# Mutating a nanobody against a glutamine amidotransferase domain-containing protein

The target was a glutamine amidotransferase domain-containing protein from Methanomicrobiales: MEQVLSERDCEYRIVRLYEGEVIPPVGTSPLIFLGGRMSVNDEREYPFLKGEKELIRRSIRAGAPVLGICLGAQLIASAFGQRVAPGIPERGWCGVDIIRNDLLPDCPDRLKVFHWHGETFDLPDGAELLAWGSEVPNQLYTLKTALGVQFHIEATPEIIETWTETLDENERERIRAGTPRYLDGSERFCREIVSLFLQGGA

The starting nanobody, numbered sequentially along its chain, was: EVQLLESGGGEVQPGGSLRLSCAASGFTFSDYLMHWYRQAPGKQREWVSTIIIEGNTFYAESVKGRFTISRDNAKNTLYLQMSSLRAEDTAVYYCARLDDENPSKKVWGQGTLVTVKP

Modelled complex:
């Protein structure tokens, strides 16, 4: 992610809400909401989630670009009243079908991307689905100036090795074997998504 | 050689119906997602509808409920059933198969003109 932003001469600031940093004020600057280990439903344990959802709602209404990755995509859906709940888990390189290749011009119709999630979401009212999965249908969507992506476009070999440490050796080796085949396509897709995000979703 | 040939366009009154067809050749049609796009005079080409390999269908909000995409894999043919047509539906309609190995290459038909009279 940082490498892609640097390639486009984008300045960025990291806000670590789980460490007690203050939720940014509403504005028109682009916002990226990354993953985490909590559920969007854990507002009692993680009170900043309520503030994040309000920031998301206000930022989208103000026309600011918003990108939510994994937990961030679920936060957008939850912020607009949609259910986020346990579903079919996806871990590793899984296929998605890209529906709106007109919005993603350097993207094939189908690609393997890195997944690491156990919850799924319904689409917000007014959202448009851009990518579909056979086991988890809602993979990429737009809602006004926001993009939500269920898979990890930010995945690197280092991230993948770290997250897969808890898997049994057979599953870990399957993911390793797939990484040299699928990572380049995933990184190209990340650039497409960042480009679309910075343009306000369309 | 991959080829897509659209047909079924024409002039129609508001509220009318048309069925577009796209004859495909040169590839295994059933292995591909198929799309309809349109381009109104002076505007950029815009997405209309997609049907995926599993048969699920997706539509632009502007056409949802009025247009139906379908495919006949035995005939290598894509269809767009259009109903309740409006003046803003006037456009050249294209079917498309996108490249699965080179995302910079796209396969388009020549297009078929749909005119909805005012």

Every structure and every effect on binding described here was computed, not measured.

## The three CDR loops

Our first variant was Ile52Glu/Pro103Phe, and the prediction was that it would make binding far weaker. In the starting binder, Ile52 of CDR2 lay against the target's Trp132, and Pro103 of CDR3 against its Asp106, Cys107 and Pro108. The variant could not be placed reliably, so we could not tell whether the new charge or the bulkier ring was responsible.

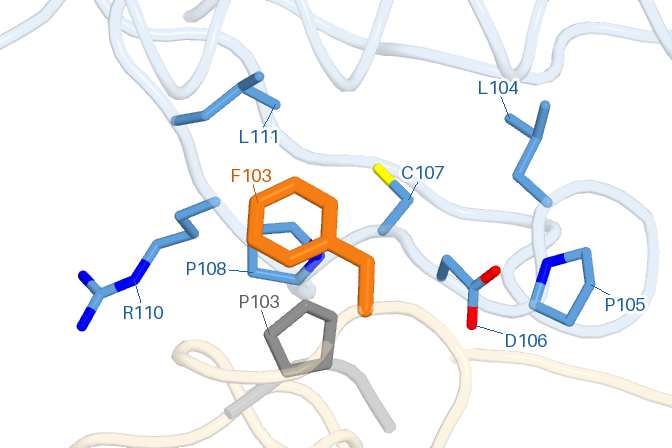
Pro103Phe is overlaid on the earlier pose, with the old side chain gray, the new one orange, and target residues including Asp106, Cys107 and Pro108 blue. Only one of the repeated predictions is pictured each time, with dashes for its possible hydrogen bonds; the discussion ignores those that don't recur across predictions.

Once Asp31Tyr/Glu54Phe was introduced, the binder was predicted to hold the target far more loosely. Its Asp31 had only grazed target Arg110, while its Glu54 had touched target Trp132 and sat near the like-charged Asp97. Removing that repulsion might have seemed attractive, but with both acids turned aromatic, no dependable pose emerged.

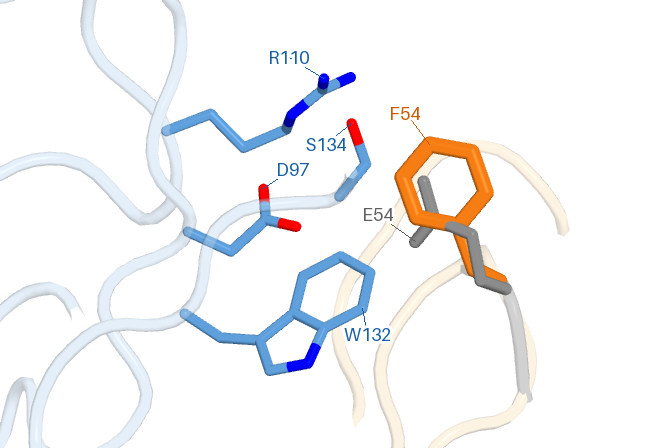
Glu54Phe is shown with target Asp97, Arg110 and Trp132.

All told, the Asp100Lys variant bound more weakly in the model. This CDR3 aspartate had scarcely reached target Pro108, and the variant's placement was uncertain, so the contacts did not explain the cost of reversing the charge.

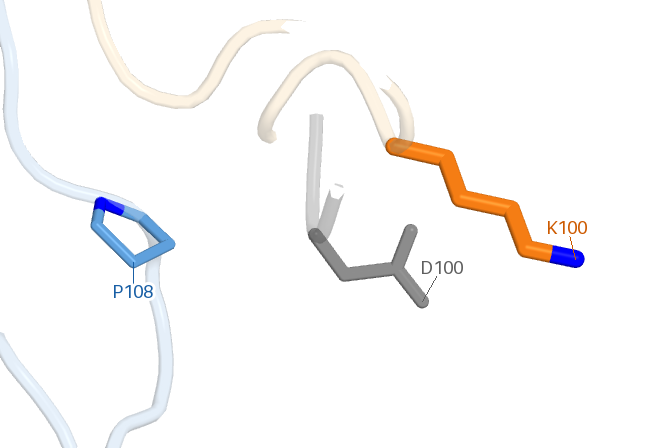
Asp100Lys is overlaid on the earlier pose beside target Pro108.

With Leu33Phe, the computed association improved greatly, and this became the parent sequence for what followed. The CDR1 ring met the same target residues as the leucine: Asp97, Asp109 and Arg110. Around it, binder His35 moved its hydrogen bond from target Asp109 to Asn101, binder Ile53 left target Arg110, and binder Glu54 traded target Trp132 for a salt bridge with Arg110. A broad, flat ring may have fitted this charged patch better.

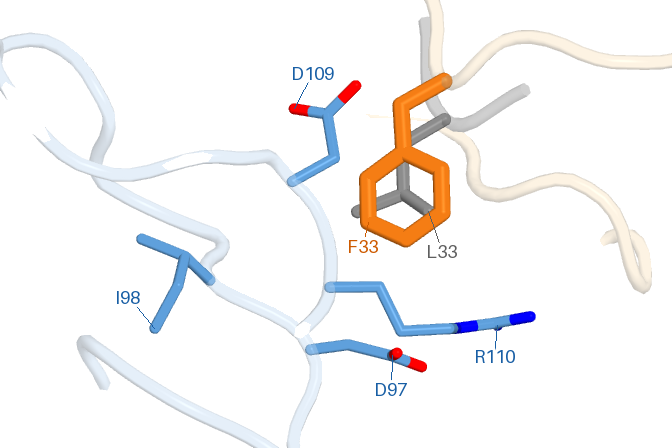
Leu33Phe is shown with target Asp97, Asp109 and Arg110.

## The Ile99 and Trp132 patch and its neighbouring target loop

Next came Phe58Trp, which on this prediction would make binding weaker. The binder's Phe58 had rested on target Ile99, Leu129 and Trp132. Tryptophan, although larger, reached only Ile99 and Trp132, and apparently fitted less well in these surroundings.

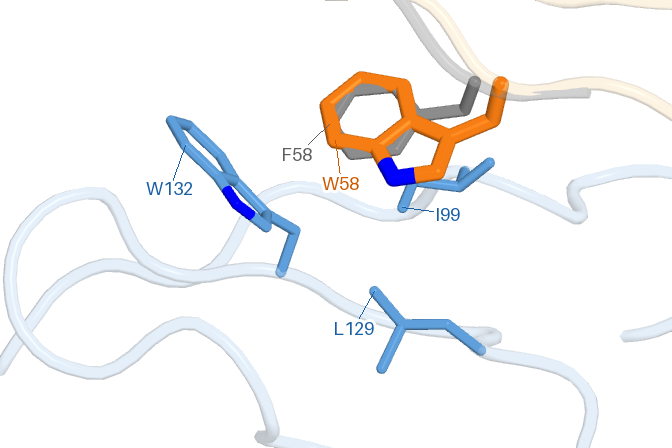
Phe58Trp is shown with target Ile99, Leu129 and Trp132.

Once Phe33Thr/Leu98Asn/Asn102Asp was in place, the modelled binder bound far more loosely, with no trustworthy pose. It had given up the Phe33 ring along with Leu98, which had touched target Asn101, Pro108 and Asp109; its Asn102 had had no lasting contact. Lost nonpolar packing was a plausible cause, though no single mutation could be blamed.

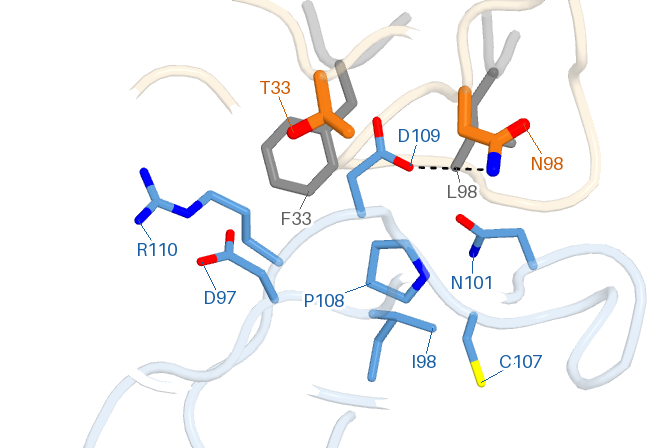
Leu98Asn and Phe33Thr are shown with target Asn101, Asp109 and Arg110.

Overall, the Thr50Leu/Phe58Trp variant was predicted to bind far more strongly, and it became the parent sequence. Where binder Thr50 had merely brushed target Ile99, leucine settled against it, while binder Trp58 again covered target Ile99 and Trp132. Packing on target Asn101 passed from binder Leu98 to His35. Because Phe58Trp alone had been unfavourable, the gain pointed to Leu50, by itself or with the tryptophan, probably through fuller burial of Ile99.

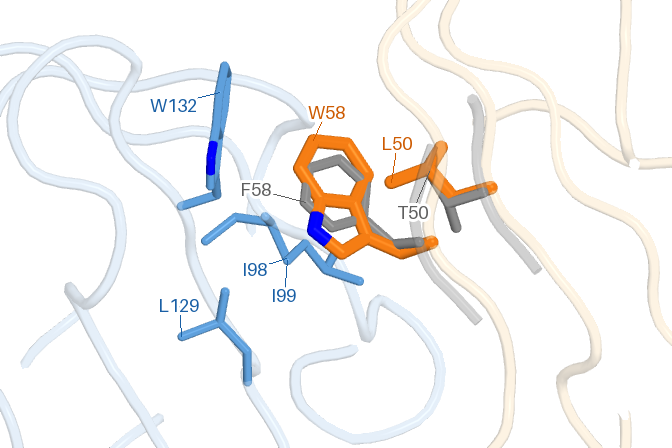
Phe58Trp and Thr50Leu are shown with target Ile99, Leu129 and Trp132.

With Leu98Lys, the predicted association seemed to hold, and the parent sequence stayed as it was. The leucine had lain against target Pro108 and Asp109. Lysine kept the Asp109 contact and hydrogen-bonded to the target backbone at Pro105 and Cys107, while binder Pro103 shifted from target Asp106 to Pro108. The new bonds may only have repaid the cost of taking a charge out of water.

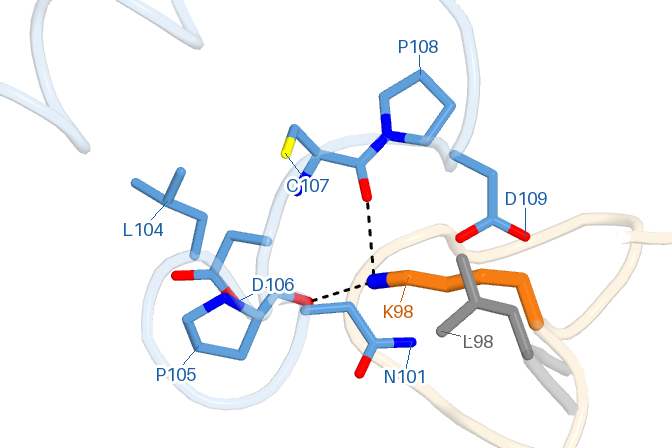
Leu98Lys is shown with target Pro105, Cys107, Pro108 and Asp109.

By the calculation, Leu50Thr/Trp58Phe/Asn102Asp would make binding far weaker. Binder Thr50 hydrogen-bonded to the backbone of target Ile99, and binder Phe58 regained target Leu129, but these apparently could not replace the leucine and tryptophan packing. The binder's residue 102 had no steady partner in either form, although its new charge could have contributed.

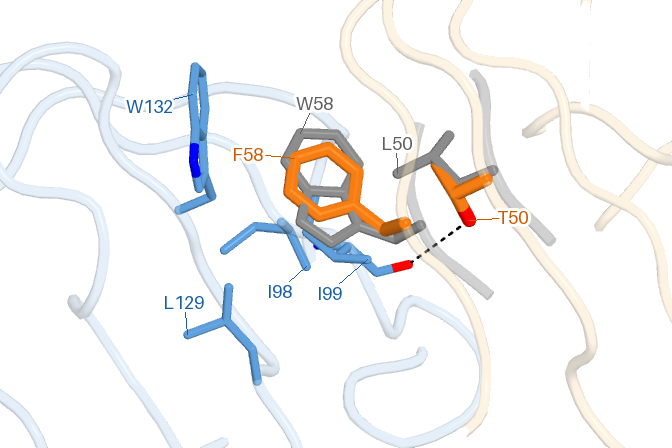
Trp58Phe and Leu50Thr are shown with target Ile99, Leu129 and Trp132.

Once Trp58Met was made, the binder was expected to bind far more loosely. The tryptophan had spanned target Ile99 and Trp132, whereas methionine gave no convincing arrangement of the complex. This suggested that a flexible hydrophobic chain could not stand in for a ring here.

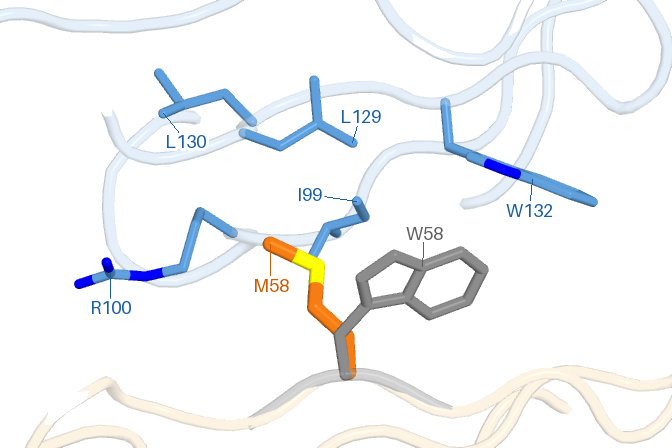
Trp58Met is overlaid on the earlier pose beside target Ile99 and Trp132.

## The target's charged patch and the Pro105 to Asp109 stretch

Taken together, Asp31Ser/Ile53Pro/Leu98Lys gave stronger predicted binding, and all three mutations entered the parent sequence. Binder Ser31, like the aspartate, made no steady contact, and Pro53 just reached target Arg110, which the isoleucine had not. Binder Lys98 exchanged the leucine's packing for hydrogen bonds to the target backbone at Pro105 and Cys107, and binder Glu54 no longer sat near target Asp97. Since Leu98Lys alone had been neutral, the gain seemed to need at least one of its companions, perhaps to ease that repulsion.

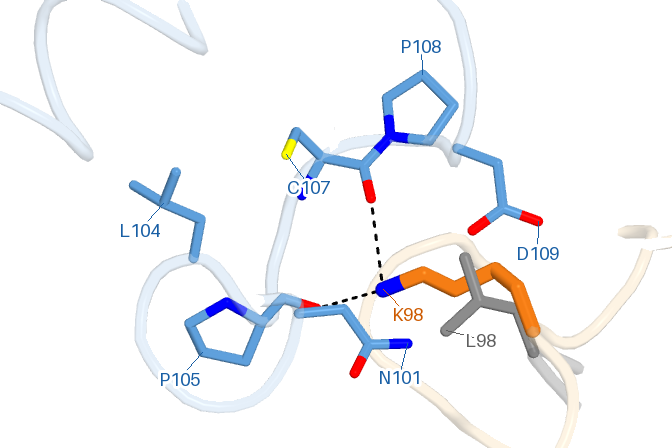
Leu98Lys is shown with target Pro105, Cys107 and Pro108.

With Phe33Asn/Trp58Phe, the modelled association deteriorated. Binder Asn33 kept target Asp109 but lost Asp97 and Arg110, while binder Phe58 still touched target Ile99 and Trp132. Extra packing by the binder's Pro53 and Lys98 did not make up the difference, and either smaller side chain could have been the cause.

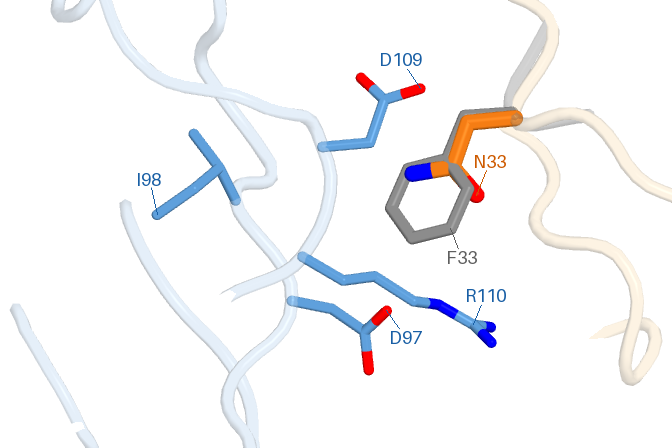
Phe33Asn is shown with target Asp97, Asp109 and Arg110.

Lys98Arg, on this prediction, would leave binding about the same. Arginine gave up the hydrogen bonds to the target backbone and instead lay against target Asp109, forming a salt bridge. Binder Pro103 and Ser104 also lost packing on that loop. The trade looked roughly even, and the parent sequence kept its lysine.

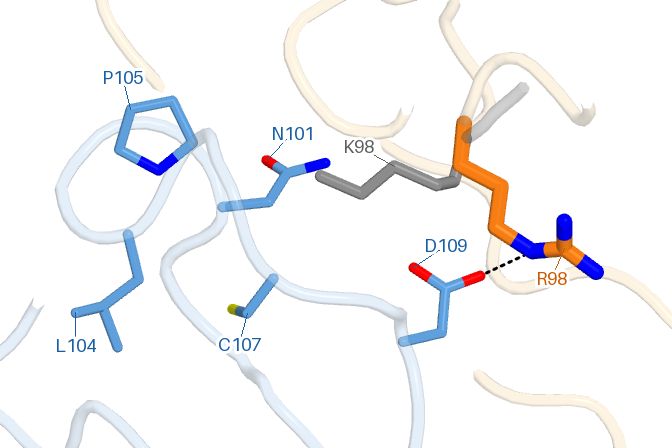
Lys98Arg is shown with target Pro105, Cys107 and Asp109.

Once it carried Phe33Trp, the binder was computed to bind far more loosely. Tryptophan touched target Asp97, Asp109 and Arg110, just as phenylalanine had, so we had to look at its neighbours. Binder His35 stopped packing against target Asn101, and binder Tyr37 lost its hydrogen bonds to target Asn101 and the Asp102 backbone. The larger ring may have pushed this part of the interface apart.

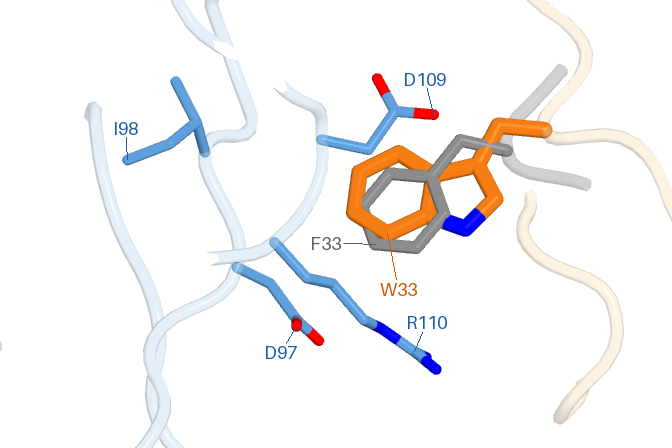
Phe33Trp is shown with target Asp97, Asp109 and Arg110.

All told, the Phe33Trp/Glu54Ser variant bound far more weakly in the prediction, and its position on the target was unresolved. It combined the larger ring with removal of the acid that had paired with target Arg110. Because Phe33Trp was already costly alone, we could not judge what that salt bridge was worth.

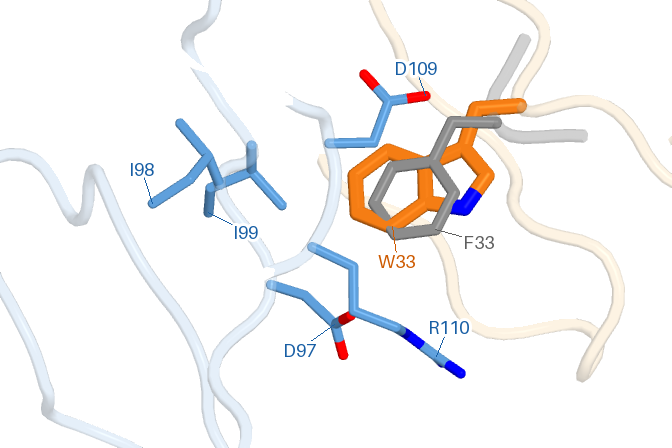
Phe33Trp is shown with target Asp97, Ile99, Asp109 and Arg110.

With Lys98Asn/Pro103Val/Lys106Phe, the computed association deteriorated sharply. Binder Asn98 hydrogen-bonded to target Asp109 instead of the loop backbone, and Val103 touched target Asp106 rather than Cys107 and Pro108. Binder Phe106 still lay against target Asn101 but could not donate the lysine's hydrogen bond to its backbone. Binder His35 and Tyr37 lost their bonds to Asn101 too, again suggesting that this polar network mattered.

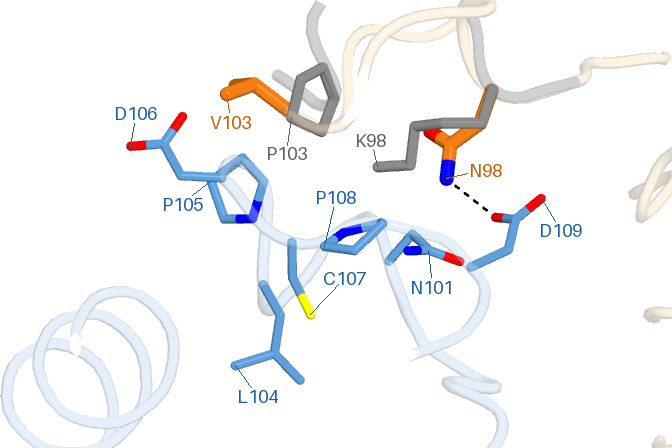
Lys98Asn and Pro103Val are shown with target Asn101, Asp106, Cys107 and Asp109.

The prediction for Lys98Asn/Ser104Gly was that it would make binding weaker. The shorter Asn98 left the target backbone at Pro105 and Cys107 and bonded to target Asn101 and Asp109. Binder Ser104 had packed against and hydrogen-bonded to target Asp106, whereas glycine made a backbone bond with target Cys107. The lost positive charge or a more flexible CDR3 might have outweighed the new bonds.

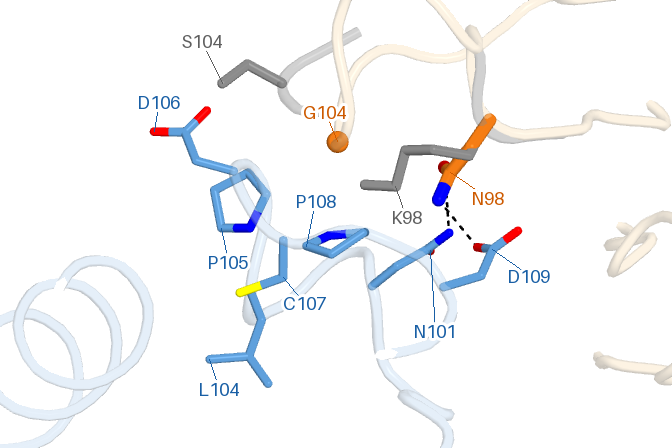
Lys98Asn and Ser104Gly are shown with target Asn101, Asp106, Cys107 and Asp109.

## The interface as a whole

The best design carried Asp31Ser/Leu33Phe/Thr50Leu/Ile53Pro/Phe58Trp/Leu98Lys. It was predicted to bind far better than the starting nanobody, and its interface was modelled with confidence.

Its sequence was: EVQLLESGGGEVQPGGSLRLSCAASGFTFSSYFMHWYRQAPGKQREWVSLIIPEGNTWYAESVKGRFTISRDNAKNTLYLQMSSLRAEDTAVYYCARKDDENPSKKVWGQGTLVTVKP

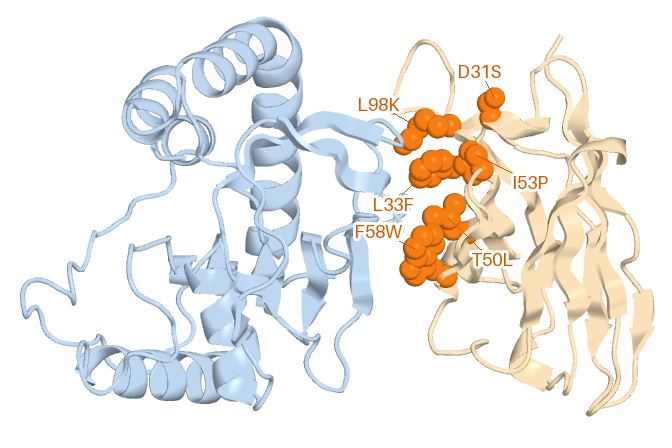
The final complex is shown with the target pale blue, the binder pale orange, and the side chains that differ from the start as orange spheres.

So what did this target want from a binder? The predictions favoured phenylalanine at binder position 33, against target Asp97, Asp109 and Arg110. They favoured a hydrophobic cover over target Ile99 and Trp132, built from binder Leu50 together with Trp58, with Ile52 alongside. Binder position 98 was more tolerant: lysine matched leucine, and arginine matched lysine, each a long side chain engaging the target loop differently. The favoured design also kept its His35, Tyr37 and Lys106 hydrogen-bonded to target Asn101, its Glu54 paired with target Arg110, and its Pro103 and Ser104 against target Asp106 to Pro108.

In the binder, the predictions argued against tryptophan at 33, methionine at 58, Trp58 without Leu50, and lysine at 100. Small polar residues at 33 and asparagine at 98 also fared poorly, though only ever in combination with other mutations. Above all, the predictions favoured side chains that filled their own patch while leaving the hydrogen bonds around target Asn101 intact.